User: The target is the phenylacetic acid degradation protein from Bacillaceae.

Target sequence: MTVKYATLEERFNASPFFAHLGFKLLQGDKDGIVLELPIKKHLINTNGTVHGGVYATMLDNIMSISVRDVVNKDIVTVNLNVNYFAAIQKGVLIGKAKILQQGYRIVTCEGEVTNEEGDVLAKATGVFKVKHSTGG

Starting binder: QDDDDYDEDDREFLEFLEQMQATQRNYQEEIREAAENGDKDEAIEAFEEFRRQWQAMAQEMIEKFDRQ

Structure prediction before any mutation:
């Protein structure tokens, strides 16, 4: 238990690639794992808004990390669906995930990206399959 | 016939996933059009209606295929 959140946060936040992009993985008291991304120039497309790929990256990571944290086993992404609702030019992007149902082999999850005020920018659903070791 | 049971369960599981994806496609155009028109609240509501149907299908899939 003691290694669970601290290890994930330390590993993710120590990644030079994600650190250079500005991602921070945080543990919240009531929300669990949260992914934050301050909006900087390198994330902005030529139209002056955050690239759609940034949202997809945030959602993929926060959902996968949240599922792994709960099941503590290898998982395989079966399906991810991302929908975009609004563009944004500045501020901080906040990614959160919620486990919808947890079965023995199947976990379903939703994710969302908001700004600091809670305005929804993107939402996603995902289906994950838990790998329960080889029987035989 | 050594793996036929696994193959049948896998086929039914994949059929459920396909049905869930079909549900996504049914709402995808409505969500995209609403968002493009600036009707953000309507787009989010369409997503939530999709998510509710999707989640009910996922619940059924888990109950049928995900024992123990």
């Amino acid at each position: 238990m003691t290694v669970k959140y601290a290890t994930l946060e330390e590993r993710f936040n120590a990644s030079p690639f994600f650190a250079h992009l500005g991602f921070k993985l945080l543990q919240g008291d009531k929300d669990g794992i949260v992914l934050e991304l301050p909006i900087k120039k390198h994330l902005i497309n030529t139209n002056g808004t955050v690239h759609g790929g940034v949202y997809a990256t945030m959602l993929d990571n926060i959902m996968s990390i949240s599922v792994r944290d709960v099941v503590n086993k290898d998982i395989v992404t079966v399906n991810l669906n991302v929908n975009y609702f609004a563009a944004i030019q500045k501020g901080v992007l906040i990614g959160k995930a919620k486990i919808l149902q947890q079965g023995y082999r199947i976990v379903t999850c939703e994710g969302e990206v908001t700004n600091e005020e809670g305005d929804v920018l993107a939402k996603a659903t995902g289906v994950f399959k838990v790998k329960h070791s080889t029987g035989g | 016939q050594d793996d036929d049971d696994y193959d049948e369960d896998d086929r039914e599981f994949l059929e459920f996933l396909e049905q869930m994806q079909a549900t996504q496609r049914n709402y995808q155009e409505e969500i995209r059009e609403a968002a493009e028109n600036g009707d953000k609240d309507e787009a989010i509501e369409a997503f939530e209606e999709f998510r509710r149907q999707w989640q009910a299908m996922a619940q059924e899939m888990i109950e049928k295929f995900d024992r123990q």

Every structure and outcome here is a computed prediction rather than a laboratory measurement.

The first mutant is Ile44Phe/Asp66Ile. The binder's Ile44 rests on the target's Phe85 and Val120, while its loop residue Asp66 hydrogen-bonds to the target backbone from Tyr104 to Ile106. What happens?

Expert: It is far inferior to the start by the score, with no reliable pose predicted. Isoleucine cannot make aspartate's side-chain hydrogen bonds, but either change could be responsible.

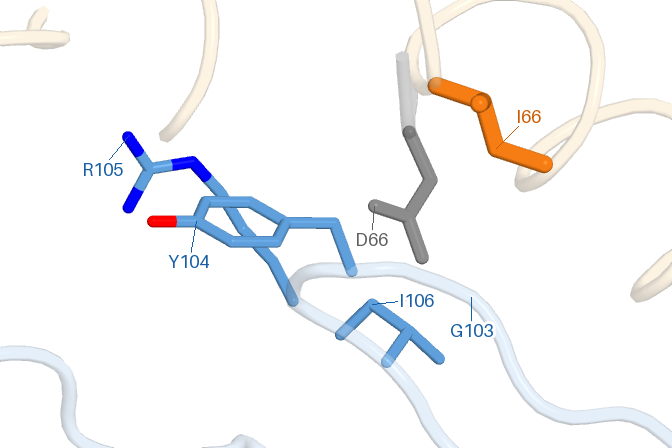
Asp66Ile beside target Gly103 to Ile106, with the old side chain gray, the new one orange and target residues blue. In every panel, a dashed line is a polar contact in that particular model; the text follows the consensus of the predictions, so the two can differ.

User: What about Gln21His/Asp66Ile? Gln21 only grazes the target's Asn79.

Expert: This scores as inferior. His21 hydrogen-bonds to Asn79, but Ile66 has no lasting contact. Losing aspartate's hold on the target's backbone NH groups probably outweighs the gain.

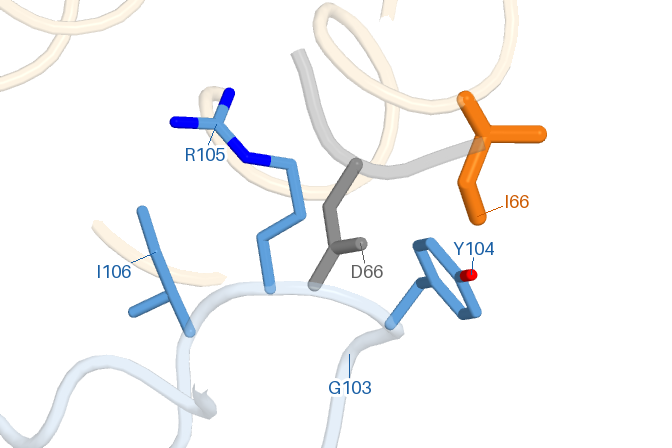
Asp66Ile near target Gly103, Tyr104, Arg105 and Ile106.

User: Phe47, in the binder's second helix, lies against target Asn83, Phe85, Lys123 and Ala124. How does Phe47Tyr fare?

Expert: It is superior by the score and becomes the parent, the design that further changes build on. The ring keeps most of its packing and now hydrogen-bonds to the target's Glu110. The added hydroxyl likely suits a site where an aromatic surface borders a carboxylate.

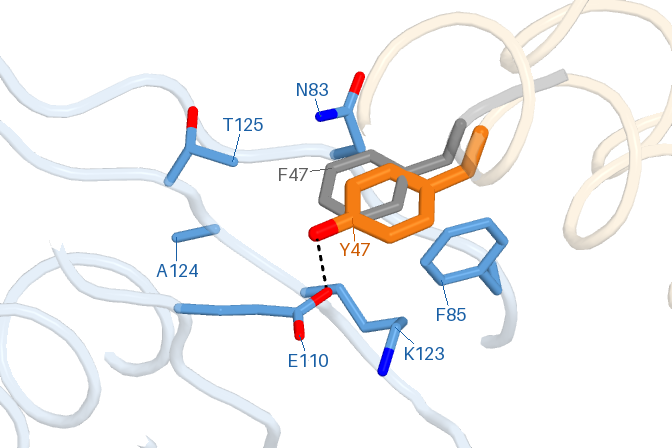
Phe47Tyr with target Asn83, Phe85, Glu110 and Lys123.

User: And Asp66Glu, at the residue bonded to the target's Tyr104 to Ile106 backbone?

Expert: The score is level with the parent's, so Asp66 stays. Glutamate makes the same hydrogen bonds, suggesting that the carboxylate matters more than side-chain length.

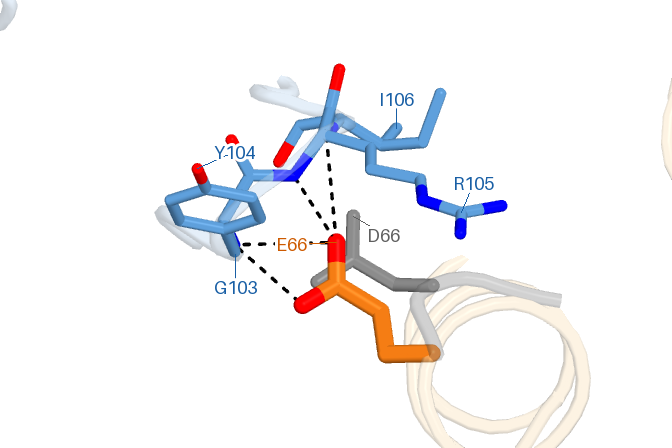
Asp66Glu alongside target Gly103 to Ile106.

User: Ile31, in the first helix, touches target Asn83 and Phe85. What does Ile31Tyr do?

Expert: By the score, it is inferior. Tyr31 keeps Phe85 and hydrogen-bonds to the backbone of target Tyr84, but leaves Asn83. The binder's Gln21, Ala35 and Phe50 also lose contacts, so the larger ring may shift how the helices sit.

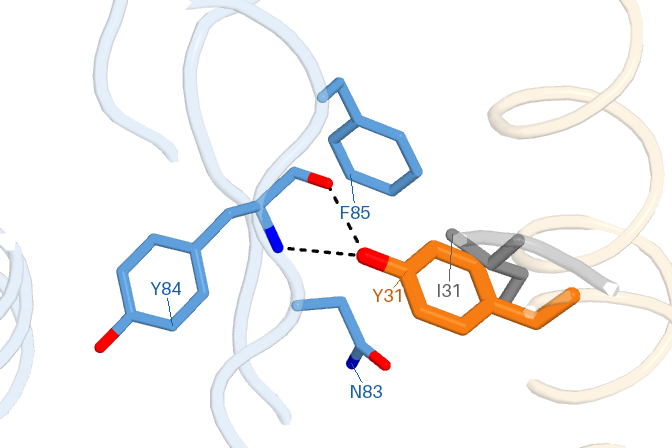
Ile31Tyr with target Asn83, Tyr84 and Phe85.

User: Next is Leu17Met/Gln24Gly. Leu17 meets the target's Val78, and Gln24 touches its Asn81 and hydrogen-bonds to its Asn83.

Expert: The score hardly moves, and the parent stands. Met17 additionally reaches target Asn79 and Val127, while Gly24 has no persistent contact. The two effects may cancel, or both may be small.

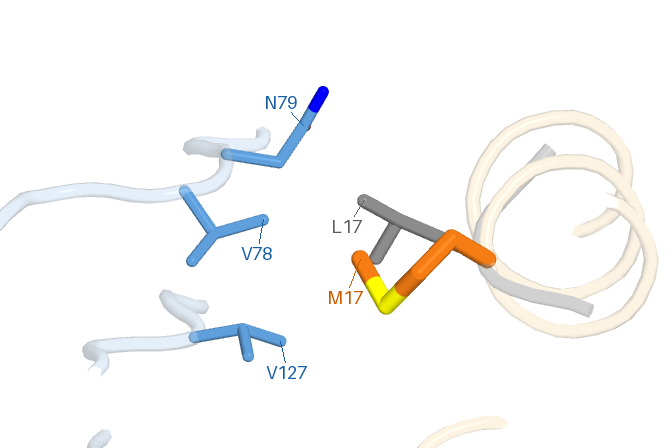
Leu17Met near target Val78, Asn79 and Val127.

User: Arg51 forms a salt bridge with the target's Glu110. How does Arg51Asn compare?

Expert: It is inferior to the parent by the score. Asn51 only brushes target Glu110 and Thr125. Short and neutral, it cannot replace the charge pair, which probably explains the drop.

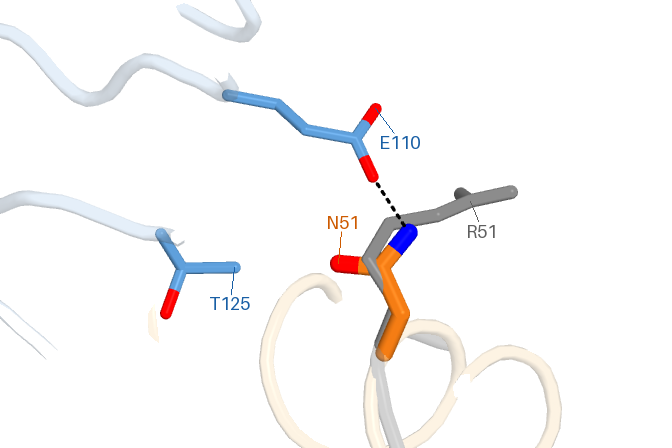
Arg51Asn facing target Glu110 and Thr125.

User: What of Ile44Leu/Asp66Gly? In the parent, Ile44 touches target Phe85, and Asp66 holds the loop around target Arg105.

Expert: The mutant scores as inferior. Leu44 keeps Phe85 and adds target Val120, but Gly66 manages only a main-chain hydrogen bond with Arg105. The missing carboxylate is again the likelier cause, though it is not isolated here.

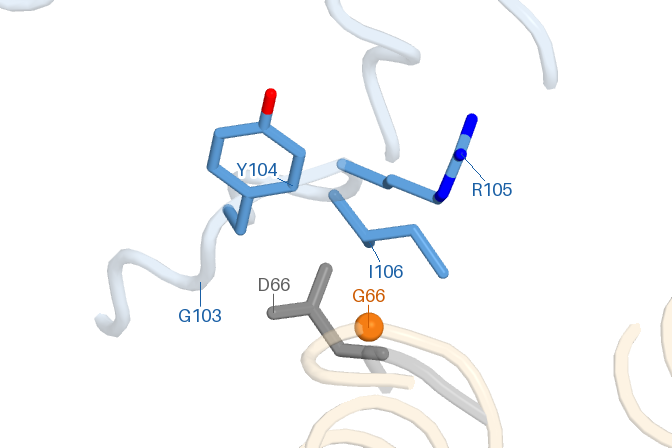
Asp66Gly beside target Gly103 to Ile106.

User: Then Gln21Asp/Phe50Ile, where Gln21 leans on target Asn79 and Phe50 on target Thr125?

Expert: The score is about equal, so neither is kept. Asp21 skims target Asn79 and Asn81, and Ile50 has no consistent partner. New hydrogen bonds from the binder's Gln24 and Gln28 may compensate.

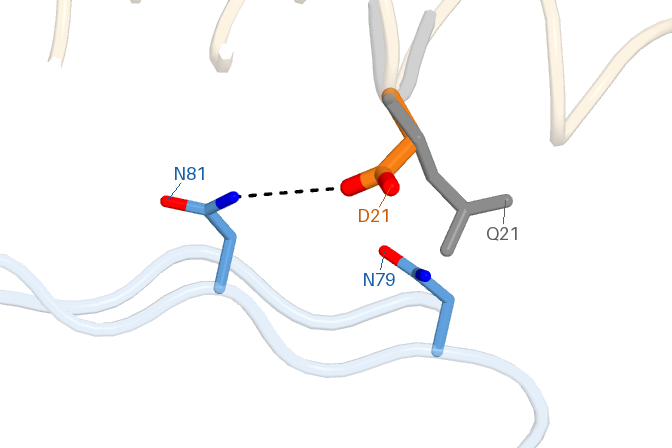
Gln21Asp near target Asn79 and Asn81.

User: Ala43 and Ile44 both sit against the target's Phe85. What comes of Ala43Tyr/Ile44Phe?

Expert: It is far inferior by the score, and the prediction cannot place the binder with confidence. Two adjacent rings may crowd Phe85, but without a dependable pose that remains a guess.

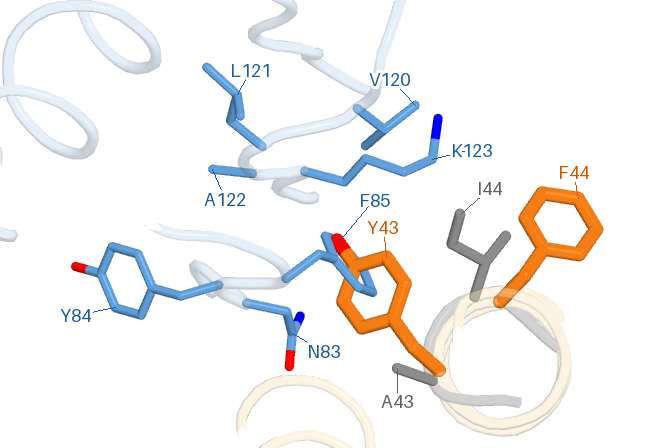
Ala43Tyr/Ile44Phe laid onto the parent's pose, near target Asn83 to Phe85 and Val120 to Lys123.

User: Lys40 lies along the target's Val120 and hydrogen-bonds to its backbone. How about Lys40Trp?

Expert: The score marks it inferior. Trp40 settles on target Ala86 and gives up both interactions with Val120. A slender, flexible side chain seems to suit this spot better than a rigid ring.

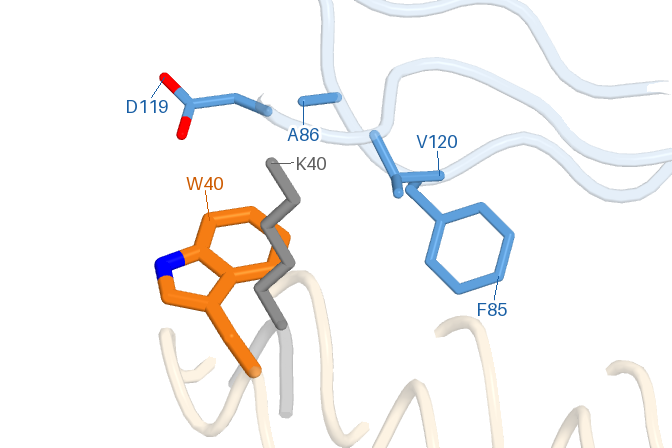
Lys40Trp with target Phe85, Ala86, Asp119 and Val120.

User: What does Gln21Leu alone do, given Gln21's contact with target Asn79?

Expert: It ties with the parent by the score and is not retained. Leu21 scarcely reaches Asn79, so this position appears to contribute little.

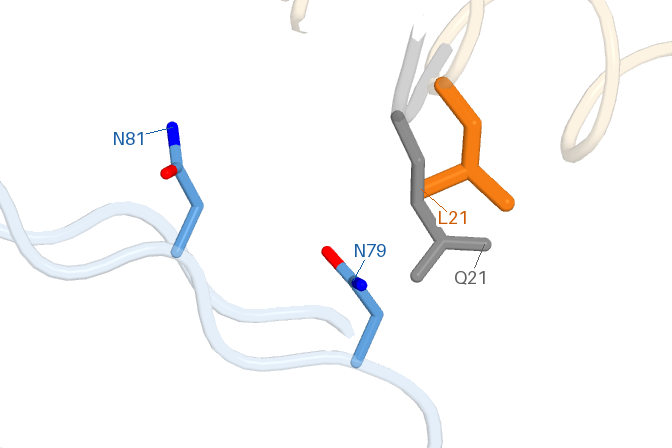
Gln21Leu near target Asn79 and Asn81.

User: And Leu17Gln/Ile44Tyr, replacing residues that touch target Val78 and Phe85, respectively?

Expert: The score is essentially unchanged, and the parent remains. Gln17 touches target Val78 and Val127. Tyr44 covers Phe85 and target Val120, while the binder's Lys40 loses Val120. Since a ring can fit at 44, bulk there alone does not explain the two Ile44Phe mutants.

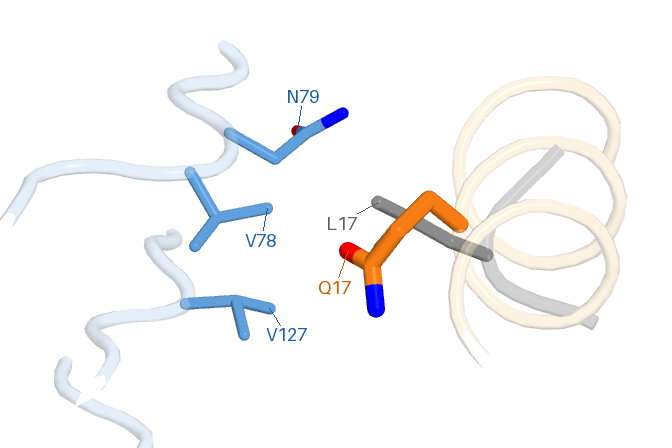
Leu17Gln among target Val78, Asn79 and Val127.

User: Now Gln28Asn/Trp54Phe. Gln28 has no regular target contact, while Trp54 lies over target Leu100, Thr108, Thr125, Gly126 and Val127.

Expert: This is far superior by the score, and both changes enter the parent. Asn28 hydrogen-bonds to target Asn81 and Asn83, and the binder's Gln24 gains a bond to target Asn79. Phe54 keeps all of tryptophan's partners except Gly126. The smaller ring may sit more easily on the sheet while the shorter amide matches the row of asparagines, but their contributions cannot be separated.

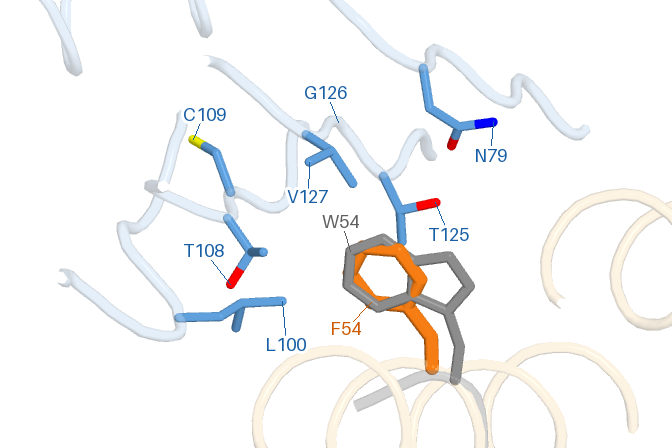
Trp54Phe over target Leu100, Thr108, Thr125, Gly126 and Val127.

User: How does Gln55Arg/Arg67His do? Gln55 touches target Leu100 and makes a backbone hydrogen bond to target Gln101, and Arg67 makes one to target Arg105.

Expert: It matches the new parent by the score and is left behind. Arg55 keeps only Leu100, His67 grazes Arg105, and the binder's Tyr47 loses target Glu110. The contacts do not explain why these losses cost so little.

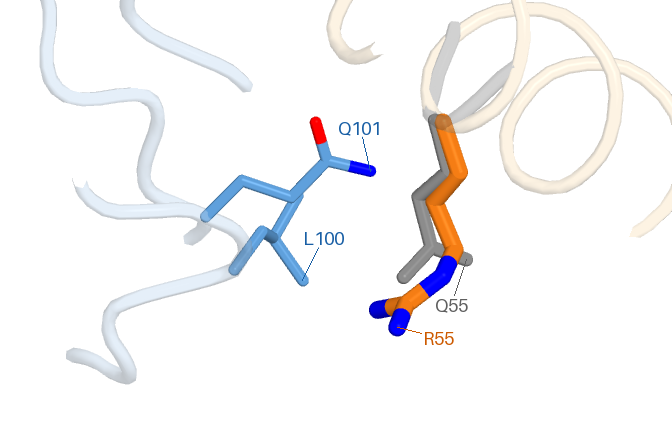
Gln55Arg beside target Leu100 and Gln101.

User: What about Ala35Phe/Phe54Tyr? Ala35 meets target Phe85, and Phe54 covers target Leu100, Thr108, Thr125 and Val127.

Expert: By the score, this is far inferior. Phe35 adds target Ala86. Tyr54 hydrogen-bonds to the backbone of target Gly126 but loses Thr108 and Val127, and the binder's Tyr47 slips off target Asn83 and Glu110. The hydroxyl may pull the ring out of place, or the bulk at 35 may lever the helices away.

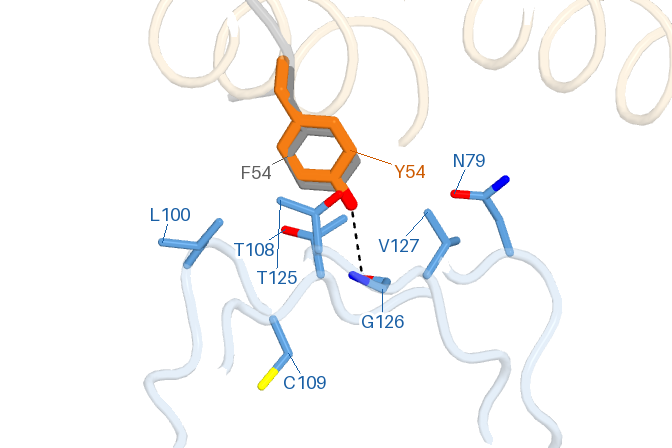
Phe54Tyr with target Leu100, Thr108, Thr125, Gly126 and Val127.

User: Which design is best overall, and what does this target want?

Expert: The best carries Gln28Asn/Phe47Tyr/Trp54Phe. It is far superior to the start by the score, and its interface is predicted with confidence.

Final binder: QDDDDYDEDDREFLEFLEQMQATQRNYNEEIREAAENGDKDEAIEAYEEFRRQFQAMAQEMIEKFDRQ

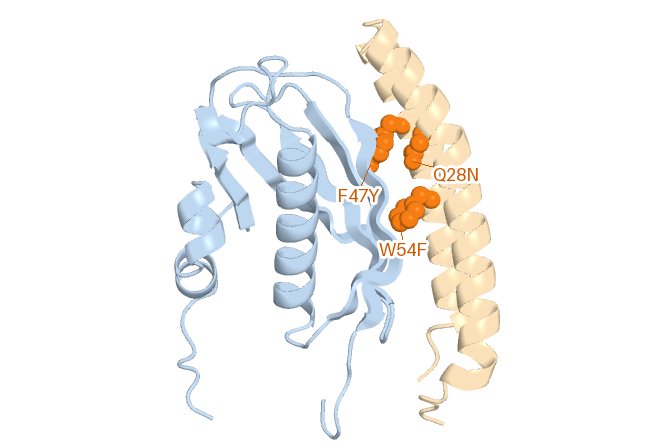
The final complex, with the target pale blue, the binder pale orange and side chains that differ from the start as orange spheres.

The predictions favor helices that lay nonpolar side chains across the target's sheet, flanked by well-matched polar groups. Binder Phe54 covers target Leu100, Thr108, Thr125 and Val127, and binder Asn28 pairs with target Asn81 and Asn83, though these two are favored only as a pair. Around target Phe85, the binder does well with Ile31, alanines at 35 and 43, and Tyr47.

The target's Glu110 favors a hydroxyl at binder position 47 and a long, positive side chain at 51. Its backbone from Tyr104 to Ile106 favors a carboxylate at binder position 66, either aspartate or glutamate, and its Val120 suits binder Lys40. Binder positions 17, 21 and 50 appear more forgiving.

The predictions disfavor removing the carboxylate at 66, replacing Arg51 with a short neutral residue, and placing large rings at 31 or 40. The pairs Ala43Tyr/Ile44Phe and Ala35Phe/Phe54Tyr are also best avoided. A new hydrogen bond is no guarantee of improvement, especially when it comes at the expense of existing packing.